The target is a rhodanese-related sulfurtransferase from Actinomycetes.

Target sequence: MTSTDTPDETPGETPAGAPGIDGLLARAREQIDRVTPAQALAEAGDGALIVDTRPVEQRARHGEVDLPGVLVVDRNVLEWRLDPSSGAALPQADAAARVLVLCQQGYSSSLAAQALREIGVRRAGDVVGGFEAWLADGLPVRAWDSSPEAVTGAT

Starting nanobody sequence, numbered consecutively along the chain: QVQLVESGGGLVQAGGSLRLSCAASGFTLSTYSVNWFRRAPGKEREFVAAILRRGDDTFYTDSVQGRFTISRDHAKNTVSLQMNSLRPEDTAVYYCAAIGRVGSEHYQYWGQGTRVTVSA

Computed backbone of the complex, before any changes:
């Protein structure tokens, strides 16, 4: 460990064994750009793509982000949907896109954003605190609606 | 010195109108997205409206859609919230927030709030 980030360190120092999930998260977060929910709303107005990776059960229970253009993309296929060179890319896939990944609490989204950067989506980041922080900040939400228009925005 | 100041609050009867203003000094508000939030007595802060920096796209919470209008005046360095068809449920302290990014740094400035009371 020649860098300052070691997961088992008390302040000051150590070599450590396997980093665990907290270490993996810390390393991902050093390499991605993280935004607050209010910053994510502002960046959406500048063309950023908010990508909600939450499964239908979480969206049904807690609601969805109420903005046009938000994408719902299952975490299991996220990289293929956002890689413009894949055979499964969405029309919105663009290596230059500012992608802001949203999960429920802001943990898995950090790993997802790092994975997107590794495949060439270099401006990928995530939302601090996820959908729960979005709710707590009072930002626009809607109830989950199973209609095709509500699930994917105005398609 | 950087400052956001809300004004235009007051007492109004239900069905009436008020126009709130959010004025920036020490910075240019047009390079920021601006949100209005409100906090009613005993309740959590809730989102009301936003006007985004690019394109001046607007968003509203469901309970105010069609009654409130957010707009920007670049010459006066202000954002306004026109509130029509006011209801007692709109009674709250209203806050504006300027949210932006300069380089890699994120900025969020808040006003002190302006009180709106809607009587039955």
């Amino acid at each position: 460990m020649t860098s300052t980030d070691t997961p088992d360190e008390t302040p000051g120092e150590t070599p450590a064994g396997a980093p665990g999930i907290d270490g993996l998260l810390a390393r991902a977060r050093e390499q991605i750009d993280r935004v607050t929910p209010a910053q994510a709303l502002a960046e959406a107005g500048d063309g950023a793509l908010i990508v909600d990776t939450r499964p239908v059960e979480q969206r049904a229970r807690h609601g969805e982000v109420d903005l046009p253009g938000v994408l719902v993309v299952d975490r299991n296929v996220l990289e293929w949907r956002l890689d413009p060179s894949s055979g499964a890319a969405l029309p919105q896939a663009d290596a230059a896109a500012r992608v802001l990944v949203l999960c429920q609490q802001g943990y898995s989204s950090s790993l997802a954003a790092q994975a997107l950067r590794e495949i060439g989506v270099r401006r990928a980041g995530d939302v601090v605190g996820g959908f729960e922080a979005w709710l707590a900040d009072g930002l626009p939400v809607r109830a989950w609606d199973s209609s095709p228009e509500a699930v994917t925005g105005a398609t | 010195q950087v400052q956001l100041v809300e004004s235009g609050g007051g007492l109004v009867q239900a069905g009436g109108s008020l126009r709130l203003s959010c004025a920036a000094s020490g910075f240019t508000l047009s390079t920021y997205s601006v949100n209005w939030f409100r906090r009613a007595p005993g309740k959590e802060r809730e989102f009301v409206a936003a006007i985004l920096r690019r394109g001046d796209d607007t968003f509203y919470t469901d309970s105010v859609q069609g009654r409130f209008t957010i707009s920007r005046d670049h010459a006066k360095n202000t954002v306004s919230l026109q509130m029509n068809s006011l209801r007692p449920e709109d009674t709250a302290v209203y806050y504006c927030a300027a949210i932006g990014r300069v380089g890699s740094e994120h900025y969020q400035y808040w006003g002190q709030g302006t009180r709106v009371t809607v009587s039955a």

Every structure and binding outcome described here comes from prediction, and none has been measured.

## Arg53 to Gly

Arg53, in the nanobody's CDR2, forms a salt bridge with Asp46 of the target. Once Gly replaces it, affinity is predicted to be lower, and the starting design remains the parent sequence. The variant cannot be placed reliably on the target. Glycine has no side chain to pair with the carboxylate, and it may also loosen the loop.

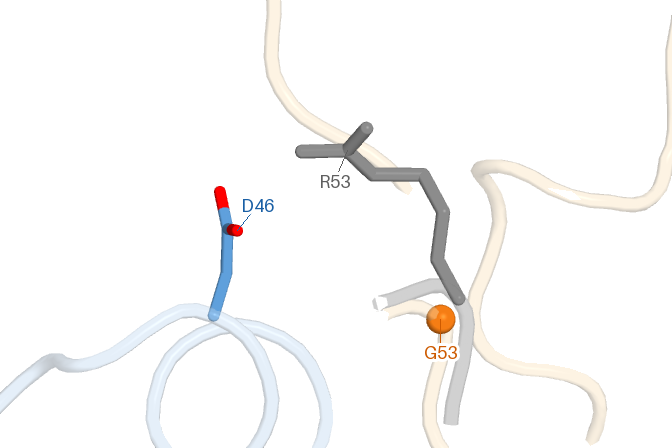
Arg53 to Gly beside target Asp46, with the old side chain in gray, the new residue in orange and the target in blue. Here and below, any dashes link polar atoms that lie close in one sampled model; the description keeps to bonds found in a majority of the models.

## His106 to Trp

His106 in CDR3 rests against target Val35 and Gln39 and hydrogen-bonds to the latter. As a result of its mutation to Trp, predicted affinity falls below that of the parent sequence. No well-defined complex emerges. The indole is probably too large for this space, or presents its hydrogen-bonding nitrogen at an unsuitable angle.

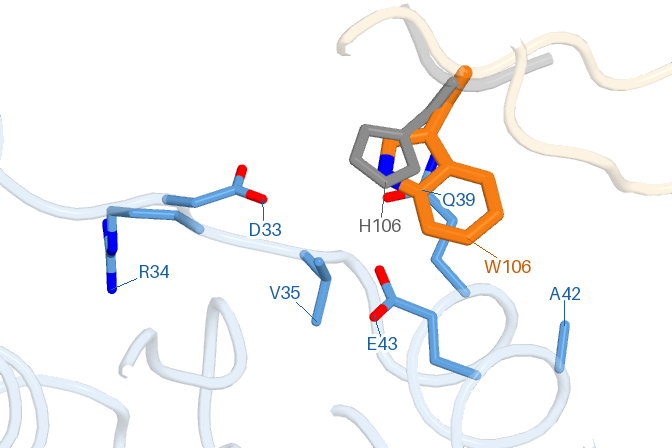
His106 to Trp, overlaid on the parent's pose, with target residues including Val35, Gln39 and Glu43.

## Ser33 to Met

Ser33 in CDR1 lies against Ala42, on a target helix. The thing to know about Ser33 to Met is that it is expected to weaken the interaction, so the parent sequence stands. The variant's binding geometry is uncertain. Contact between two residues as small as serine and alanine suggests a close approach, with little room for methionine.

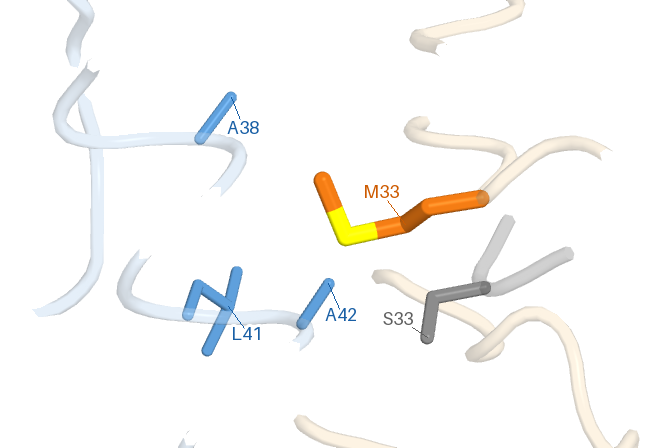
Ser33 to Met, with target Ala38, Leu41 and Ala42.

## Ile99 to Arg

Ile99 in CDR3 sits against the target's helical residues Ala38 and Gln39. With Arg in its place, computed affinity is lower than the parent's, and the model offers no dependable new contacts. A plausible cost is that a long, charged side chain must shed water to occupy a site suited to a compact hydrocarbon.

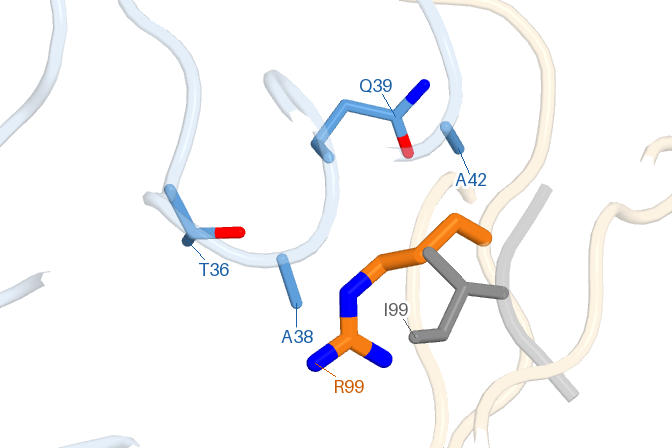
Ile99 to Arg, with target Thr36, Ala38, Gln39 and Ala42.

## Arg101 to Tyr

Arg101 in CDR3 makes salt bridges to target Asp33 and Glu43, while lying near the like charge of target Arg98. As a result of Arg101 to Tyr, some of the parent's predicted affinity is lost. The nanobody's position becomes uncertain. A neutral ring would relieve any repulsion from Arg98, but the attraction to the acidic residues appears to matter more.

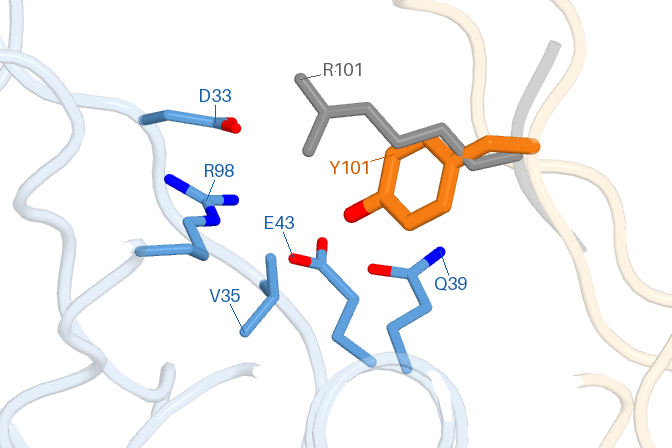
Arg101 to Tyr, overlaid on the parent's pose, with target residues including Asp33, Glu43 and Arg98.

## Ile99 to Val

Valine shortens the nanobody side chain that meets target Ala38 and Gln39 by a single carbon, keeping it branched and nonpolar. This mutation is predicted to weaken the interaction, and Ile99 stays. No trustworthy arrangement of the complex is found. Because the chemistry hardly changes, the result suggests that the full reach of isoleucine is needed to meet the helix.

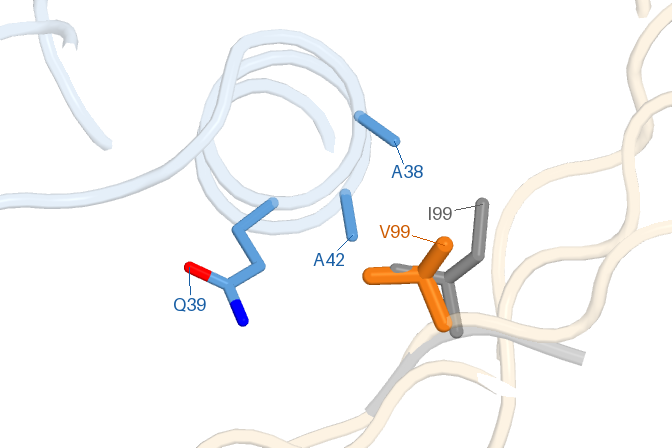
Ile99 to Val, with target Ala38, Gln39 and Ala42.

## Gln108 to Trp

Gln108 in CDR3 only grazes target Thr36 and Ala38. Once Trp is in the sequence here, affinity is expected to be lower than the parent's. The model does not settle on a binding mode, and the faint original contacts do little to explain the loss. The large ring may crowd the target or neighboring nanobody residues.

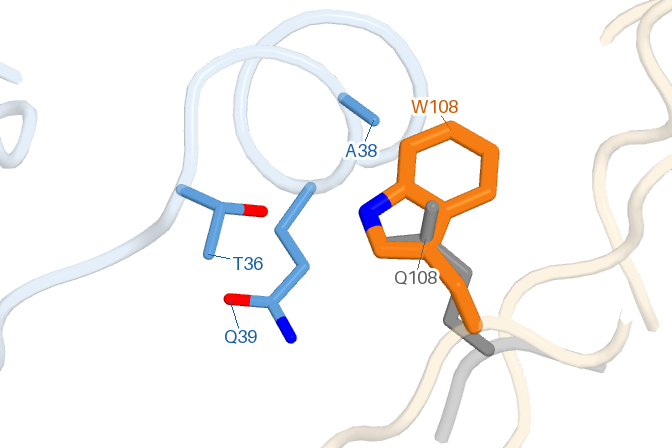
Gln108 to Trp, overlaid on the parent's pose, with target Thr36, Ala38 and Gln39.

## Ser33 to Asn

Asparagine keeps nanobody position 33 polar while modestly enlarging the side chain that touches target Ala42. As a result, modelled affinity declines from that of the parent sequence. The new contacts cannot be assigned with confidence. As with methionine, size is a likely cause, and the methyl group of alanine offers an amide no hydrogen bond in compensation.

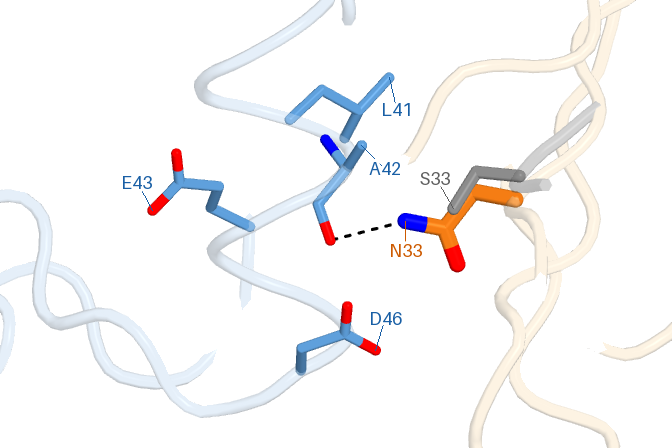
Ser33 to Asn, with target Leu41, Ala42, Glu43 and Asp46.

## Arg101 to His

Here an imidazole replaces the CDR3 guanidinium that bridges target Asp33 and Glu43. The main point about Arg101 to His is that it weakens the predicted interaction, leaving the parent sequence in place. How the variant would dock is unclear. Histidine is shorter than arginine and mostly uncharged at neutral pH, so, like tyrosine, it probably cannot sustain the salt bridges.

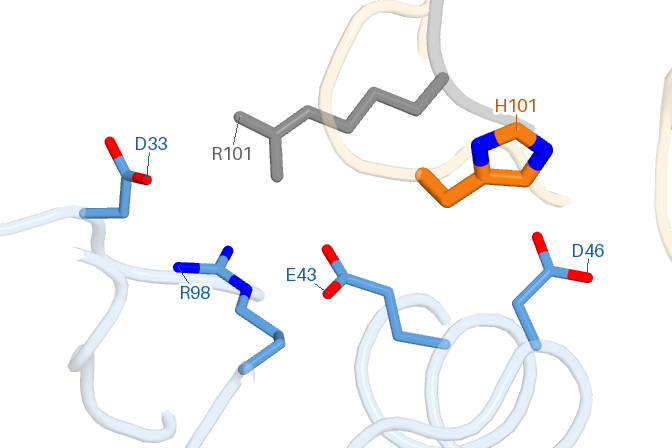
Arg101 to His, with target Asp33, Glu43, Asp46 and Arg98.

## Leu52 to Arg

Leu52 in CDR2 covers Leu41 and Gly45 on the target's helical surface. Once Arg occupies this position, computed affinity is lower than the parent's, and no convincing bound orientation results. A leucine side chain and the shallow surface over a glycine provide no counter-charge, so this patch likely prefers a nonpolar partner.

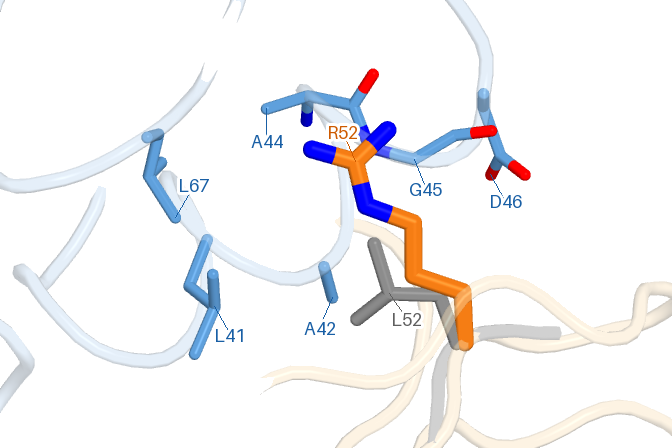
Leu52 to Arg, overlaid on the parent's pose, with target residues including Leu41, Gly45 and Asp46.

## Ile99 to Ser

Serine puts a small hydroxyl side chain where the nanobody's Ile99 meets target Ala38 and Gln39. As a result of this mutation, affinity is predicted to drop relative to the parent sequence. The complex is poorly defined. Taken with arginine and valine, serine points to a site that depends on both nonpolar character and a close match in size.

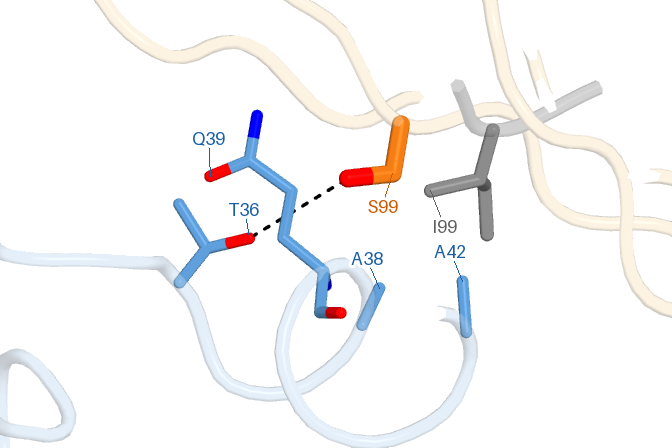
Ile99 to Ser, with target Thr36, Ala38, Gln39 and Ala42.

## Ser33 to Asp

Aspartate brings a negative charge to the CDR1 position that contacts target Ala42. Its expected effect is to weaken the interaction, and the parent sequence keeps serine. The prediction leaves the variant's placement in doubt. Nearby target carboxylates could repel aspartate, but the simplest explanation covering Met, Asn and Asp is that all are larger than serine.

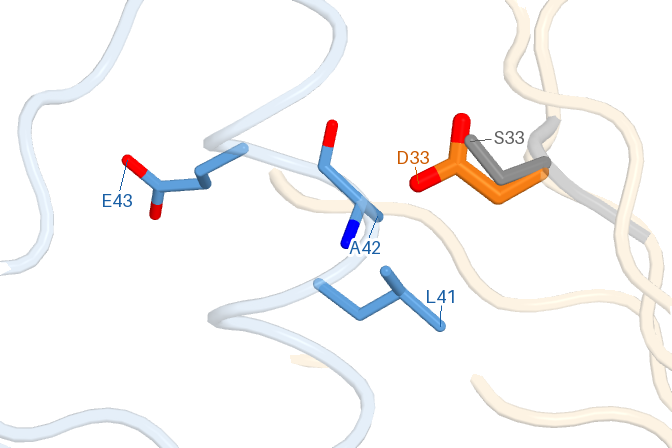
Ser33 to Asp, overlaid on the parent's pose, with target Leu41, Ala42 and Glu43.

## Gly100 to Arg

Gly100 lies between Ile99 and Arg101 in CDR3 and has no consistent contact with the target. Once Gly100 to Arg is in the sequence, affinity is predicted to be higher, and this variant becomes the parent sequence.

Arg100 makes no lasting target contact either. Elsewhere, the nanobody's Arg53 now presses against target Asp46, and its Arg101 against target Glu43, adding close packing to existing salt bridges. The benefit therefore seems indirect. Replacing glycine restricts the backbone and may steady the loop, while the added positive charge may complement this acidic part of the target.

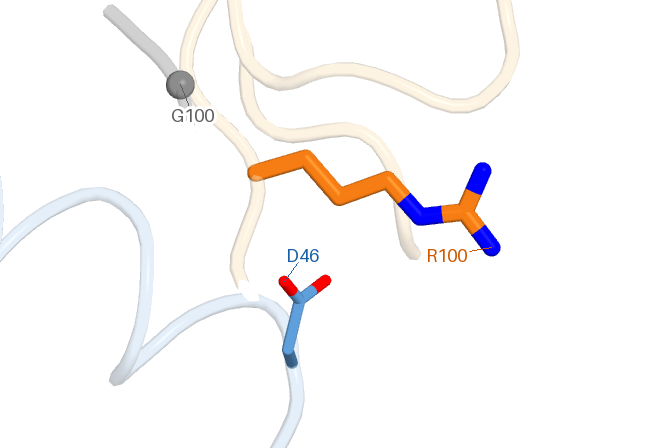
Gly100 to Arg, with target Asp46.

## Tyr107 to Ser

Tyr107 follows His106 in CDR3 and does not engage the target in any sustained way. As a result of Tyr107 to Ser, a large amount of predicted affinity is gained. The mutation is carried forward with Arg100 in the new parent sequence.

Ser107 also lacks a stable partner on the target, but neighboring His106 acquires a hydrogen bond to target Glu43. Removing the bulky ring may let CDR3 settle into a better-fitting conformation, although the new bond alone may not account for so large a change.

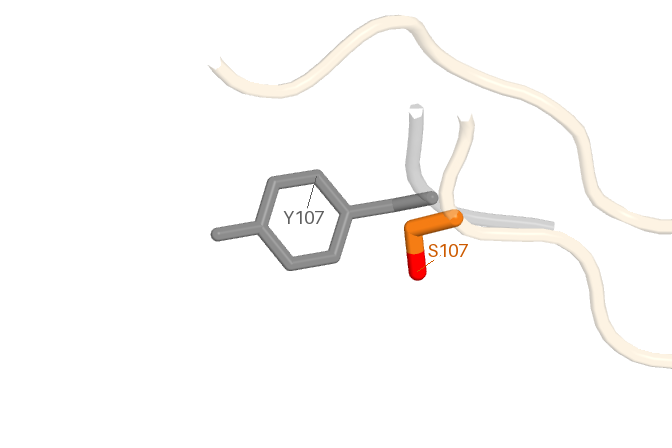
Tyr107 to Ser, with no target residue near enough to be drawn.

## Arg101 to Leu

In the current parent sequence, Arg101 forms salt bridges with target Asp33 and Glu43, lies along the latter, and sits near target Arg98 and Arg123. The thing to know about Arg101 to Leu is that it greatly weakens the modelled interaction, so it is not kept. No reliable complex is obtained. Leucine could imitate part of arginine's aliphatic stem, so the loss most likely reflects the missing charge and reach.

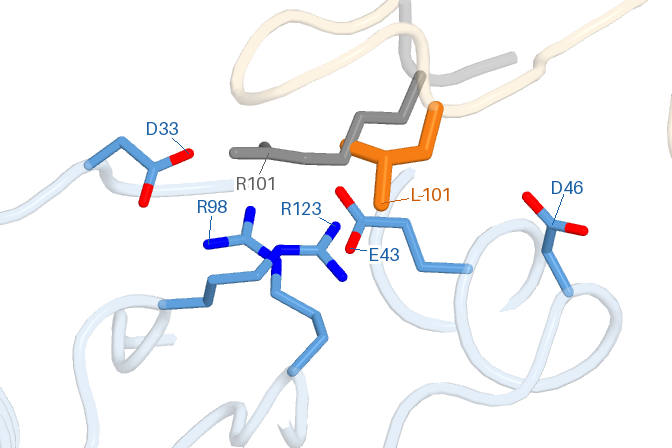
Arg101 to Leu, with target Asp33, Glu43, Asp46, Arg98 and Arg123.

## Arg101 to His alongside Arg100 and Ser107

Histidine again replaces the arginine that pairs with target Asp33 and Glu43, now in a CDR3 carrying Arg100 and Ser107. Once this mutation is present, affinity is expected to be far lower, and the parent sequence is retained. The variant's binding mode is unresolved. The adjacent Arg100 apparently cannot stand in for Arg101, which suggests that the charge must be delivered to a particular spot.

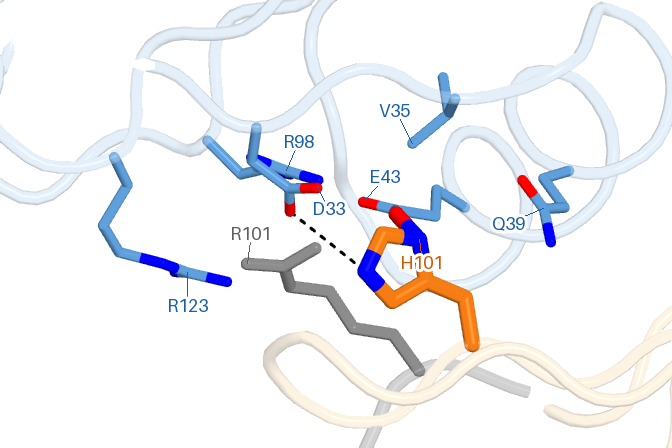
Arg101 to His, with target Asp33, Val35, Gln39, Glu43, Arg98 and Arg123.

## The best variant and what the target favors

The highest-ranked variant combines Gly100 to Arg with Tyr107 to Ser. It is predicted to bind far better than the starting design, and its interface is modelled with confidence.

Final sequence: QVQLVESGGGLVQAGGSLRLSCAASGFTLSTYSVNWFRRAPGKEREFVAAILRRGDDTFYTDSVQGRFTISRDHAKNTVSLQMNSLRPEDTAVYYCAAIRRVGSEHSQYWGQGTRVTVSA

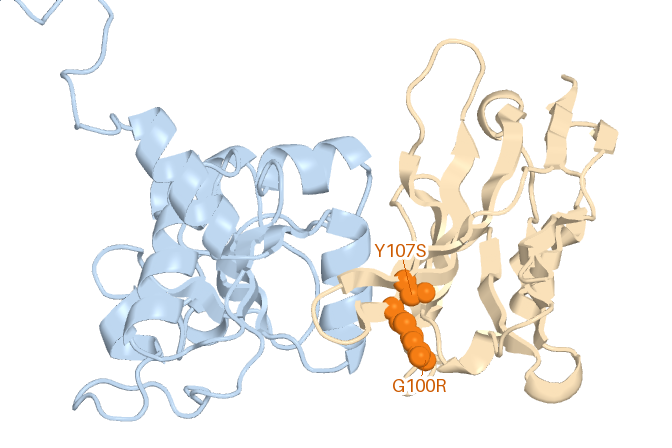
The whole final complex, with the target in pale blue, the nanobody in pale orange and the side chains of Arg100 and Ser107 as orange spheres.

The predictions favor a closely fitted, largely nonpolar center over the target's Ala38, Leu41 and Ala42. The nanobody supplies a small serine at position 33, leucine at 52 and isoleucine at 99. Its aromatic residues extend this surface: Phe37 meets target Ala38, Phe47 meets Leu41, Gly138 and Leu139, and Phe59 meets Leu41, Leu67, Pro68 and Pro140. The nanobody's Phe47 backbone and Thr61 also hydrogen-bond to the target backbone at Asp137 and Gly138, respectively. No variant tests these phenylalanines or Thr61.

Around this center, the predictions favor long, positive side chains at nanobody positions 53 and 101, the first for target Asp46 and the second for Asp33 and Glu43. They also favor moderately sized hydrogen-bonding residues, with His106 reaching target Glu43 and Gln108 reaching target Gln39. Arginine at 100 and serine at 107 are preferred without steady contacts of their own, probably because they help present the rest of CDR3.

The changes to avoid, on these predictions, are enlarging Ser33, shortening Ile99, putting arginine at 52 or 99, placing tryptophan at 106 or 108, and removing the salt-bridging arginine at 53 or 101.